Side-chain changes in a minibinder against a Mesorhizobium N-acetyltransferase

Target N-acetyltransferase: MTQPEAGTADDISIRLRRSLAGDLPAPVWADGFTMRTFQPADARAVHKLLTETLQKEEKNFDLWWAQHSSDAEYDPALWFVVDDAEGRLVAVALCWTGDYLKYLAVHPSARRNGLAEALLLHVFAVFKARGASRLDLKTKVVENANAIRLYRRHGMVEVDWNG

Starting 72-residue minibinder: DEEALRRLTPSQRSAILSFLRLMELIRADDDDDDDDDDDDDDIAFFYRIMSRDWEHRFGGTDLEDSLAAVLA

Structure prediction before any mutation:
């Protein structure tokens, strides 16, 4: 009899891919929200948002920032943030140069304004303009079921874990 | 069915319960969804993934049969 595997059903993870061939829908931004490109001065606000919305994120800012800003695939031009009408950073999409979406997060107070959808479509458009043929992400299935429904509505399909 | 659930190993029981929570999540969101066909497609997608995991981890048993026994 084999031991139960180290993971549980809650640990099931998949890789999803959007083909960037052909025309892509344009993002639509709700009134009162402004999307812009990340600057290093935003790093603390981004870290705060991620620790408030995602599980198992490094809680020490200095360690988190060192890990991310020293990554070979770090490019601040591929990190996108959204401010609300009061200037608070309420949503983020962080991408690596290897055609990969690392984080997509929306603060609970800003949900149901289409921000995750708009960020996702923006990311597809940016990577297409850079010459990428696809954009990938990895996600836990049970924990992120609602996000997966969003990804699938926008043409993402499961691919092999190793790409 | 409580008796069927008790006959599963702890790992099998956890997997069944996680899947049932996922289906309930999808159905609850259905009240806010405009298209029931999209829900069926999503349920089929998640079922395929969970069945694949079940076969990999528990081999020789079918998620469908175990799920039917629990839900009976």
């Amino acid at each position: 009899m084999t031991q139960p595997e180290a993971g549980t059903a809650d640990d099931i993870s998949i890789r999803l891919r959007r083909s960037l061939a052909g025309d892509l829908p344009a993002p639509v931004w709700a009134d009162g929200f402004t999307m812009r490109t990340f600057q290093p001065a935003d790093a603390r606000a981004v870290h705060k948002l991620l620790t408030e919305t995602l599980q198992k994120e490094e809680k020490n800012f200095d360690l988190w920032w060192a890990q991310h800003s020293s990554d070979a695939e770090y490019d601040p031009a591929l990190w996108f943030v959204v401010d609300d009408a009061e200037g608070r950073l309420v949503a983020v999409a962080l991408c690596w140069t290897g055609d990969y979406l690392k984080y997509l997060a929306v603060h609970p107070s800003a949900r149901r304004n289409g921000l995750a959808e708009a960020l996702l479509l923006h990311v597809f458009a940016v990577f297409k303009a850079r010459g990428a043929s696809r954009l990938d992400l990895k996600t836990k299935v049970v924990e992120n079921a609602n996000a997966i429904r969003l990804y699938r509505r926008h043409g993402m399909v499961e691919v092999d874990w190793n790409g | 069915d409580e008796e069927a659930l008790r006959r599963l190993t702890p790992s099998q029981r956890s997997a069944i319960l996680s899947f049932l929570r996922l289906m309930e999540l999808i159905r609850a969101d259905d009240d806010d969804d405009d298209d029931d066909d999209d829900d069926d497609d999503d349920i089929a997608f998640f079922y395929r993934i969970m069945s694949r995991d079940w076969e990999h981890r528990f081999g020789g048993t079918d998620l469908e049969d175990s799920l039917a026994a629990v839900l009976a």

The target site combines an N-terminal stretch around Thr8 and Ala9, hydrophobic side chains including Ile12, Ile14, Val141, Ala145 and Ile148, and the charged Arg149, Arg152 and Glu158. The binder meets it mainly with helix 3, assisted by helix 2 and the intervening loop. All structures and binding outcomes are computed predictions, not measurements. Each variant alters the template, meaning the best binder so far, and residues are the binder's unless assigned to the target.

Phe46→Tyr + Met50→Tyr + Asp53→Glu is predicted to weaken binding. Phe46 in helix 3 lies against target Val141, Ala145, Ile148 and Arg149, whereas tyrosine keeps only Val141. Positions 50 and 53 still meet target Ile12, so a likely cause is the hydroxyl brought into largely nonpolar surroundings at 46.

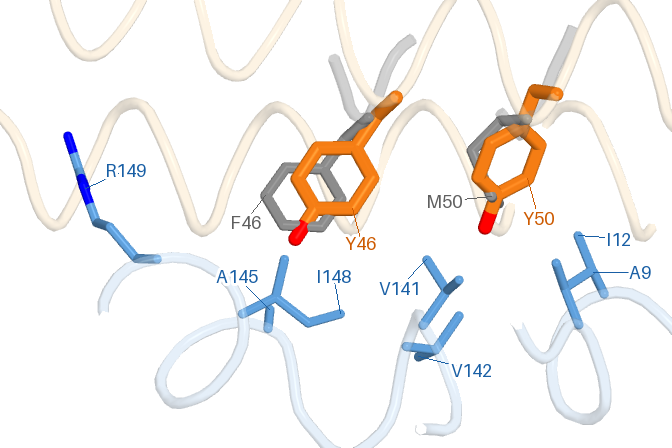
Phe46→Tyr + Met50→Tyr, with old side chains gray, new ones orange and target residues, including Ile12, Val141 and Ile148, blue. Only one of the repeated predictions is pictured each time, with dashes for its possible hydrogen bonds; some don't hold up in repeat predictions, and the text doesn't count them.

With Ser11→Tyr + Phe46→Arg, computed binding goes down sharply. No reliable bound arrangement emerges. Ser11 has no stable target contact to lose, which points tentatively to the cost of placing a positive charge on a hydrophobic patch beside target Arg149.

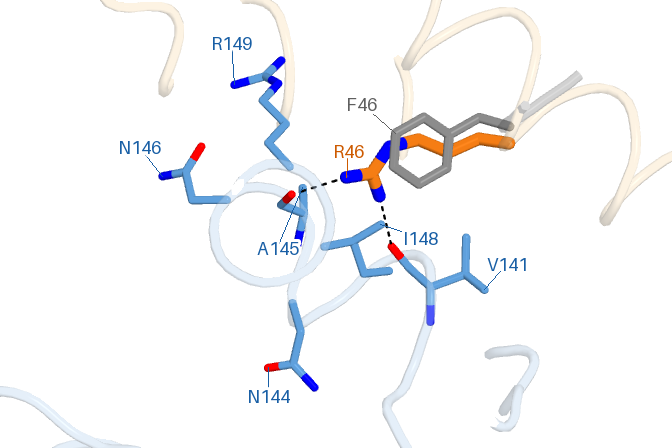
Phe46→Arg beside target Val141, Ala145, Ile148 and Arg149.

Leu22→Asp + Asp39→Trp + Asp42→Trp is predicted to weaken binding greatly. The helix 3 tryptophans lie against the target helix but give up salt bridges to its Arg149 and Arg152, and Asp22 loses leucine's light hydrophobic contact. The binder shifts and Phe46 leaves target Ala145 and Ile148, possibly displaced by the added bulk.

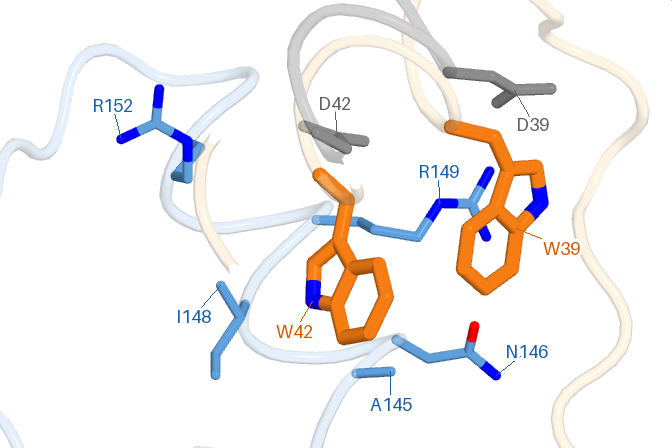
Asp39→Trp + Asp42→Trp with target Ala145, Arg149 and Arg152.

Leu22→Val + Asp33→Gly + Phe46→Val brings a large fall in computed binding. Val22 in helix 2 rests against target Val142 and Ala145, and loop position 33 stays unengaged. Val46 reaches only target Val141, suggesting that it is too small to replace the ring.

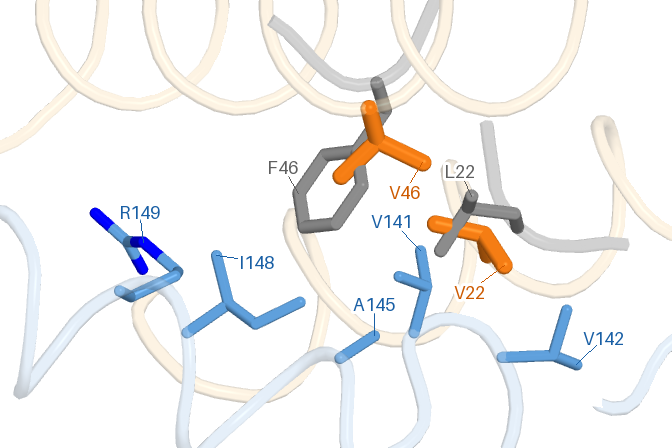
Leu22→Val + Phe46→Val near target Val141, Val142 and Ala145.

For Ala15→Pro + Arg52→Trp + Asp53→Lys, predicted binding is much weaker. The complex cannot be modelled with confidence. Proline may disrupt helix 2, and tryptophan cannot reproduce the salt bridge from Arg52 to target Glu158, but these effects are not separated.

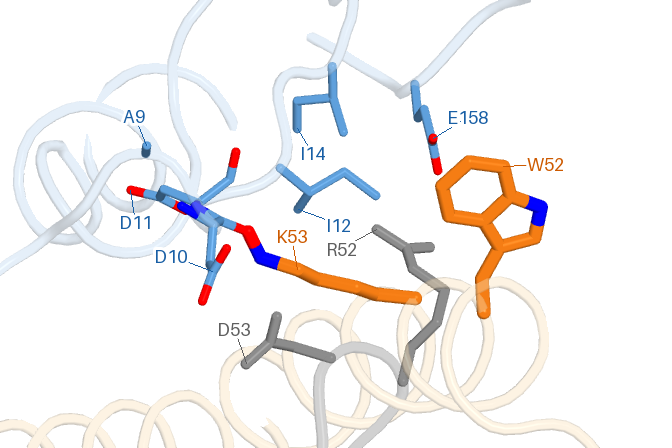
Arg52→Trp + Asp53→Lys with target Ile12, Ile14 and Glu158.

Leu22→Ile + Asp42→Glu + Arg57→His lowers computed binding. Glu42 pairs with target Arg149 but no longer Arg152, and Asp39 loses its own salt bridge. His57 trades packing against target Thr8 for a hydrogen bond to the target Gly7 backbone. These losses may outweigh the closer fit of Ile22 against target Val142 and Ala145.

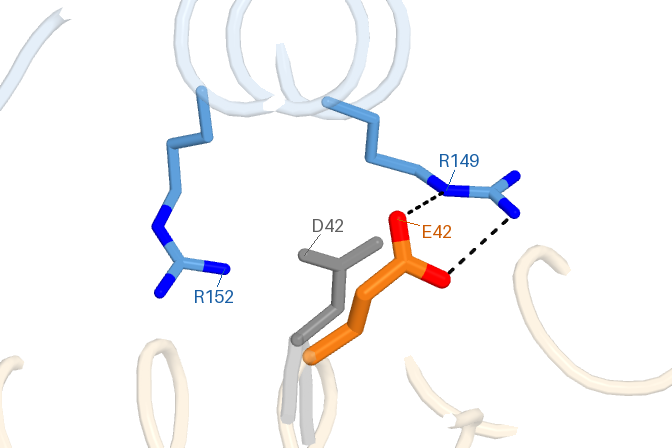
Asp42→Glu beside target Arg149 and Arg152.

Leu25→Asp + Asp39→Val + His56→Lys leaves predicted binding about the same, and the template stays. Leu25 and His56 only graze the target to begin with. Val39 gives up the salt bridge to target Arg149, perhaps affordably because Asp29 and Asp42 also pair with that arginine.

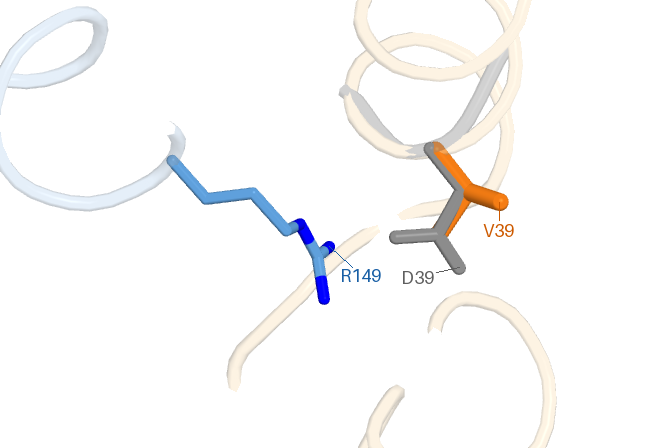
Asp39→Val next to target Arg149.

Ser14→Glu + Ala15→Leu is predicted to strengthen binding and becomes the template. Unlike serine, Glu14 in helix 2 lies along target Thr8 and Ala9 and hydrogen-bonds to the latter's backbone, while Leu15 brushes target Ala9 and Ile12. Arg57 gains a hydrogen bond to the target Gly7 backbone. This hold on the N-terminal stretch apparently outweighs two costs at target Asp10: the like charge of Glu14 nearby and a lost hydrogen bond from Ser18.

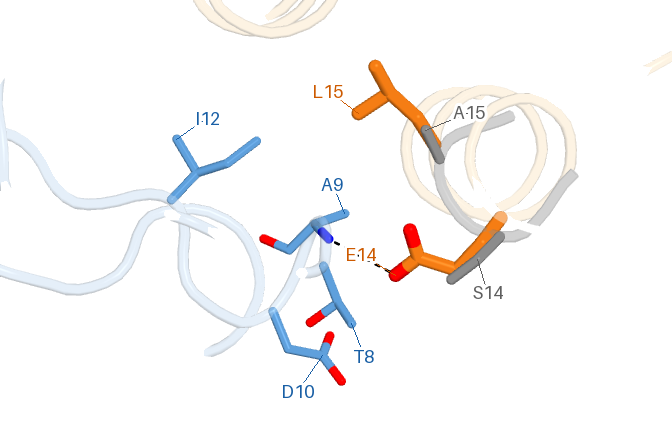
Ser14→Glu + Ala15→Leu with target Thr8, Ala9, Asp10 and Ile12.

With Asp30→Ser + Asp39→Glu + Asp53→Pro, computed binding drops steeply. Ser30 and Glu39 have little or no contact with target Arg149. Pro53 still touches target Ile12, but Glu14 and Arg57 lose their hydrogen bonds to the target backbone, plausibly because proline distorts helix 3.

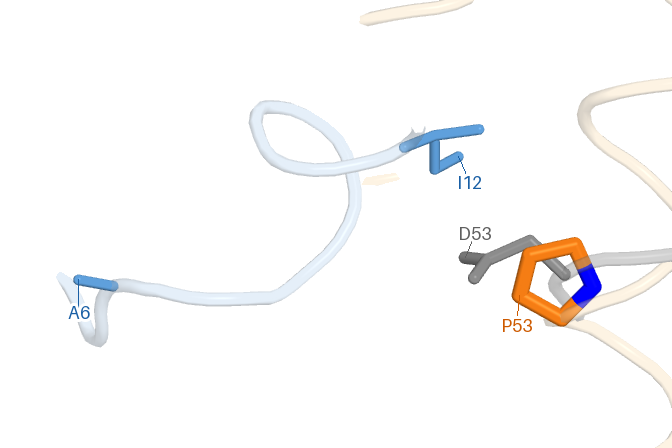
Asp53→Pro near target Ala6 and Ile12.

Glu14→Lys + Ile26→Ala + Asp34→Tyr is predicted to weaken binding. Lys14 leaves target Thr8 and Ala9 for Gly7, the binder shifts, and Arg57 loses its hold on that stretch. Ala26 meets target Arg149 with a backbone hydrogen bond instead of packing. New contacts from loop residue Tyr34 to target Asn146, Ala147 and Leu150 apparently do not compensate.

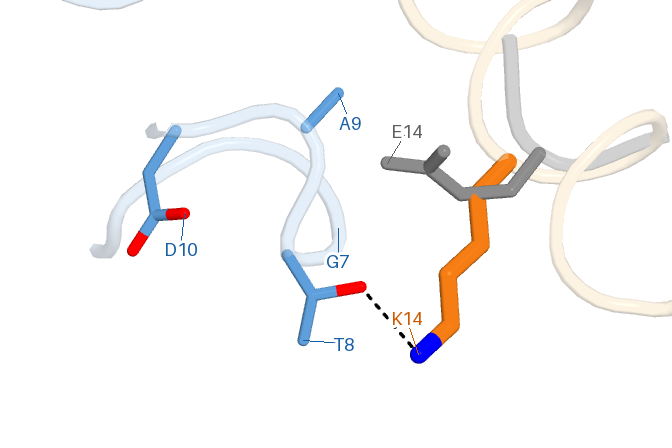
Glu14→Lys with target Gly7, Thr8, Ala9 and Asp10.

With Ser11→Pro + Met50→Phe + Leu63→Phe, computed binding goes up, and all three changes join the template. Phe50 in helix 3 meets target Ile12 as methionine does, while positions 11 and 63 remain off the interface. Leu15 settles against target Ala9, and Glu14 no longer sits close to target Asp10. The rigid ring may fit better, although indirect effects of the other changes could also contribute.

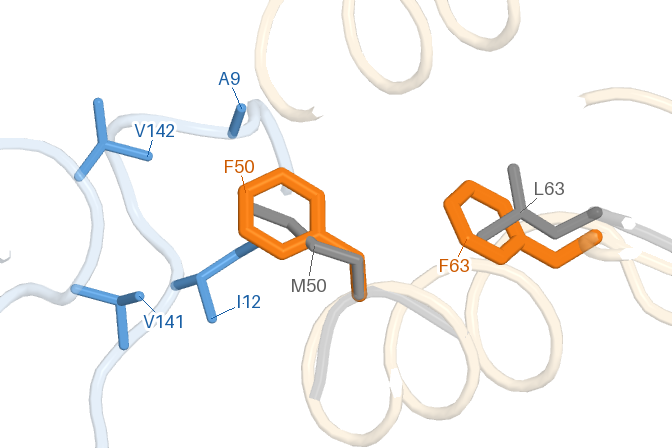
Met50→Phe + Leu63→Phe with target Ala9, Ile12, Val141 and Val142.

Asp41→Ser + Asp53→Glu + His56→Lys has little effect on predicted binding and is not retained. The template's salt bridge from Asp41 to target Arg152 becomes a hydrogen bond, Glu53 stays against target Ile12, and position 56 has no stable partner. The exchanges seem to preserve what matters.

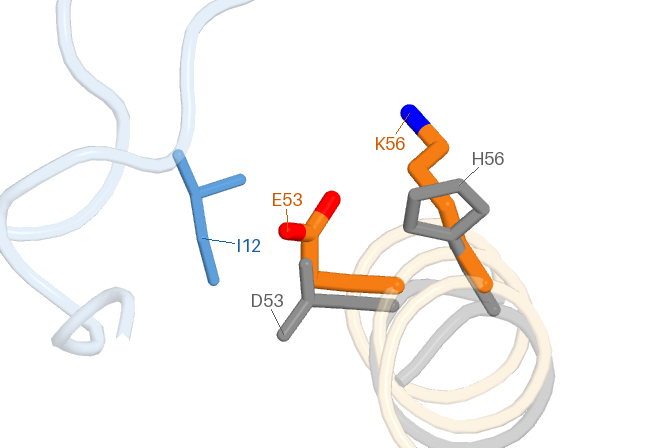
Asp53→Glu + His56→Lys with target Ile12.

Ile26→Gln + Asp37→Trp + Asp53→Tyr reduces computed binding. Gln26 hydrogen-bonds to target Asn146 and Arg149, Trp37 reaches target Arg149 and Arg153, and Tyr53 adds target Ala6. Packing by Ile26 and Arg57 is lost, but the contacts do not clearly explain the decline.

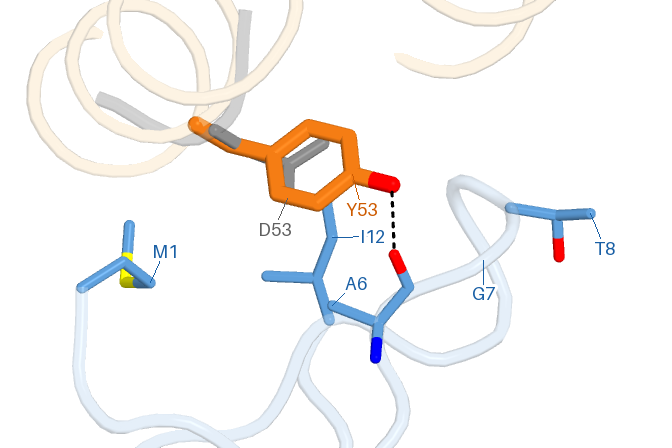
Asp53→Tyr near target Ala6, Thr8 and Ile12.

After Asp39→Val + Asp41→Ser, computed binding is essentially unchanged, and the template is kept. Val39 only brushes target Arg149, and Ser41 hydrogen-bonds to target Arg152. Both original salt bridges appear dispensable, perhaps because Asp42 still pairs with both arginines.

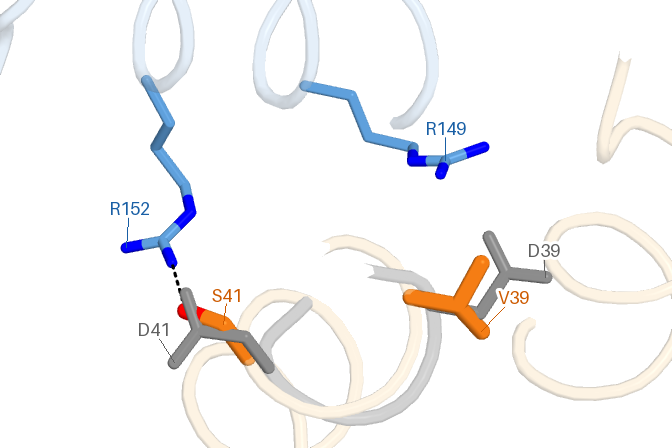
Asp39→Val + Asp41→Ser beside target Arg149 and Arg152.

Leu22→Phe + Arg57→Gly is predicted to weaken binding substantially. Phe22 presses against target Val141, Val142 and Ala145, yet Glu14 loses target Ala9 and Phe45 loses target Ile148. Glycine removes the contacts with target Gly7 and Thr8 and may loosen helix 3. Either this or crowding at 22 could be responsible.

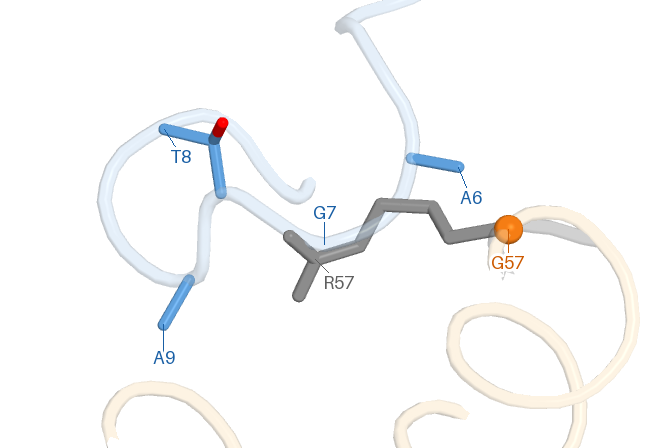
Arg57→Gly with target Ala6, Gly7 and Thr8.

Glu14→Lys + Asp31→Thr + Phe46→Ala sends computed binding far down. Neither Lys14 nor Ala46 holds a stable contact, Ile26 leaves target Arg149, and loop residue Thr31 merely grazes target Arg112. Losing grip on both the N-terminal stretch and the hydrophobic patch probably explains the size of the fall.

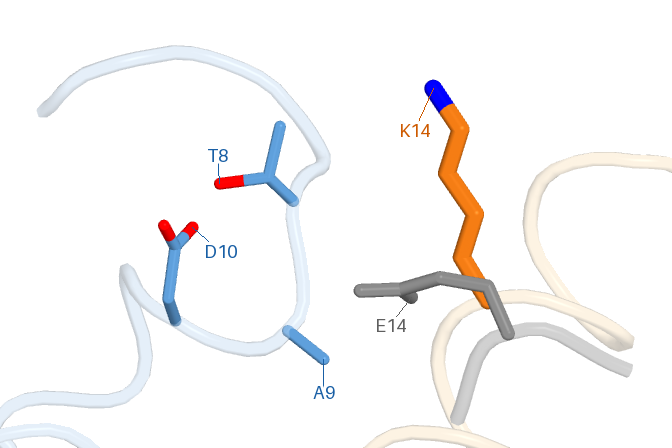
Glu14→Lys near target Thr8, Ala9 and Asp10.

For Leu22→Tyr + Asp41→Tyr, the predicted loss of binding is large. Tyr22 gains packing and a hydrogen bond to the target Val141 backbone, while Tyr41 forfeits the salt bridge to target Arg152. As with Phe22, Glu14 comes away from target Ala9, suggesting that a ring at 22 pushes helix 2 out of place.

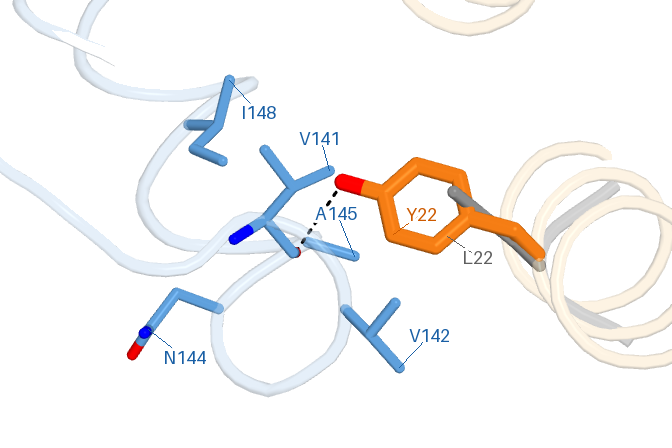
Leu22→Tyr beside target Val141, Val142 and Ala145.

Glu14→Asp + Asp37→Ala keeps computed binding about level and is not adopted. Asp14 loses packing against target Thr8 and Ala9 but retains the backbone hydrogen bond, which may be the more useful interaction. Loop position 37 has no stable contact in either form.

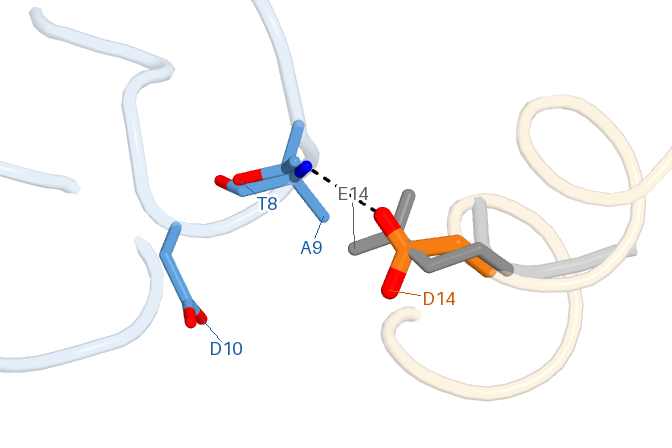
Glu14→Asp with target Thr8, Ala9 and Asp10.

The best design carries Ser11→Pro + Ser14→Glu + Ala15→Leu + Met50→Phe + Leu63→Phe. It has a confidently modelled interface and is predicted to bind more strongly than the start.

Final sequence: DEEALRRLTPPQRELILSFLRLMELIRADDDDDDDDDDDDDDIAFFYRIFSRDWEHRFGGTDFEDSLAAVLA

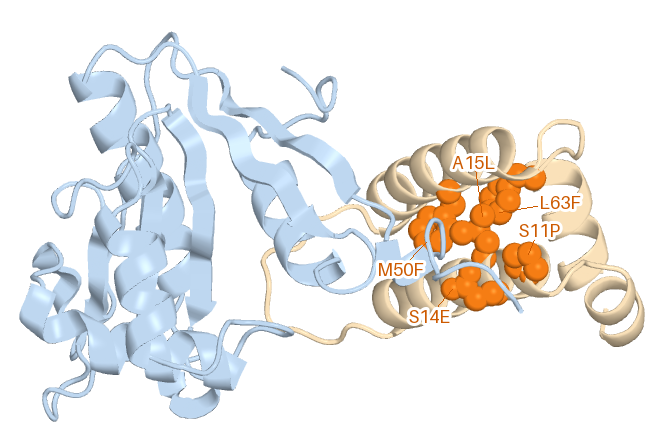
The final complex, with the target pale blue, the binder pale orange and side chains that differ from the start as orange spheres.

The predictions favor a hydrophobic face on helix 3, with Phe45 and Ile49 over target Ile14, Phe50 on target Ile12, and Phe46 spanning target Val141, Ala145 and Ile148. Every variant replacing Phe46 lowers computed binding, though each includes other changes. Around this core they favor Asp42 pairing with target Arg149 and Arg152, Ile26 and Asp29 at target Arg149, and Arg52 opposite target Glu158. An acidic side chain at 14, Leu15 and Arg57 hold the target's N-terminal stretch.

Val39, Ser41 and Lys56 appear tolerated. The predictions disfavor variants with lysine at 14, aromatic rings at 22, or proline at helical positions 15 and 53, and they give no net reward for new contacts that come at the expense of the hydrophobic core or the hold on the N-terminal stretch.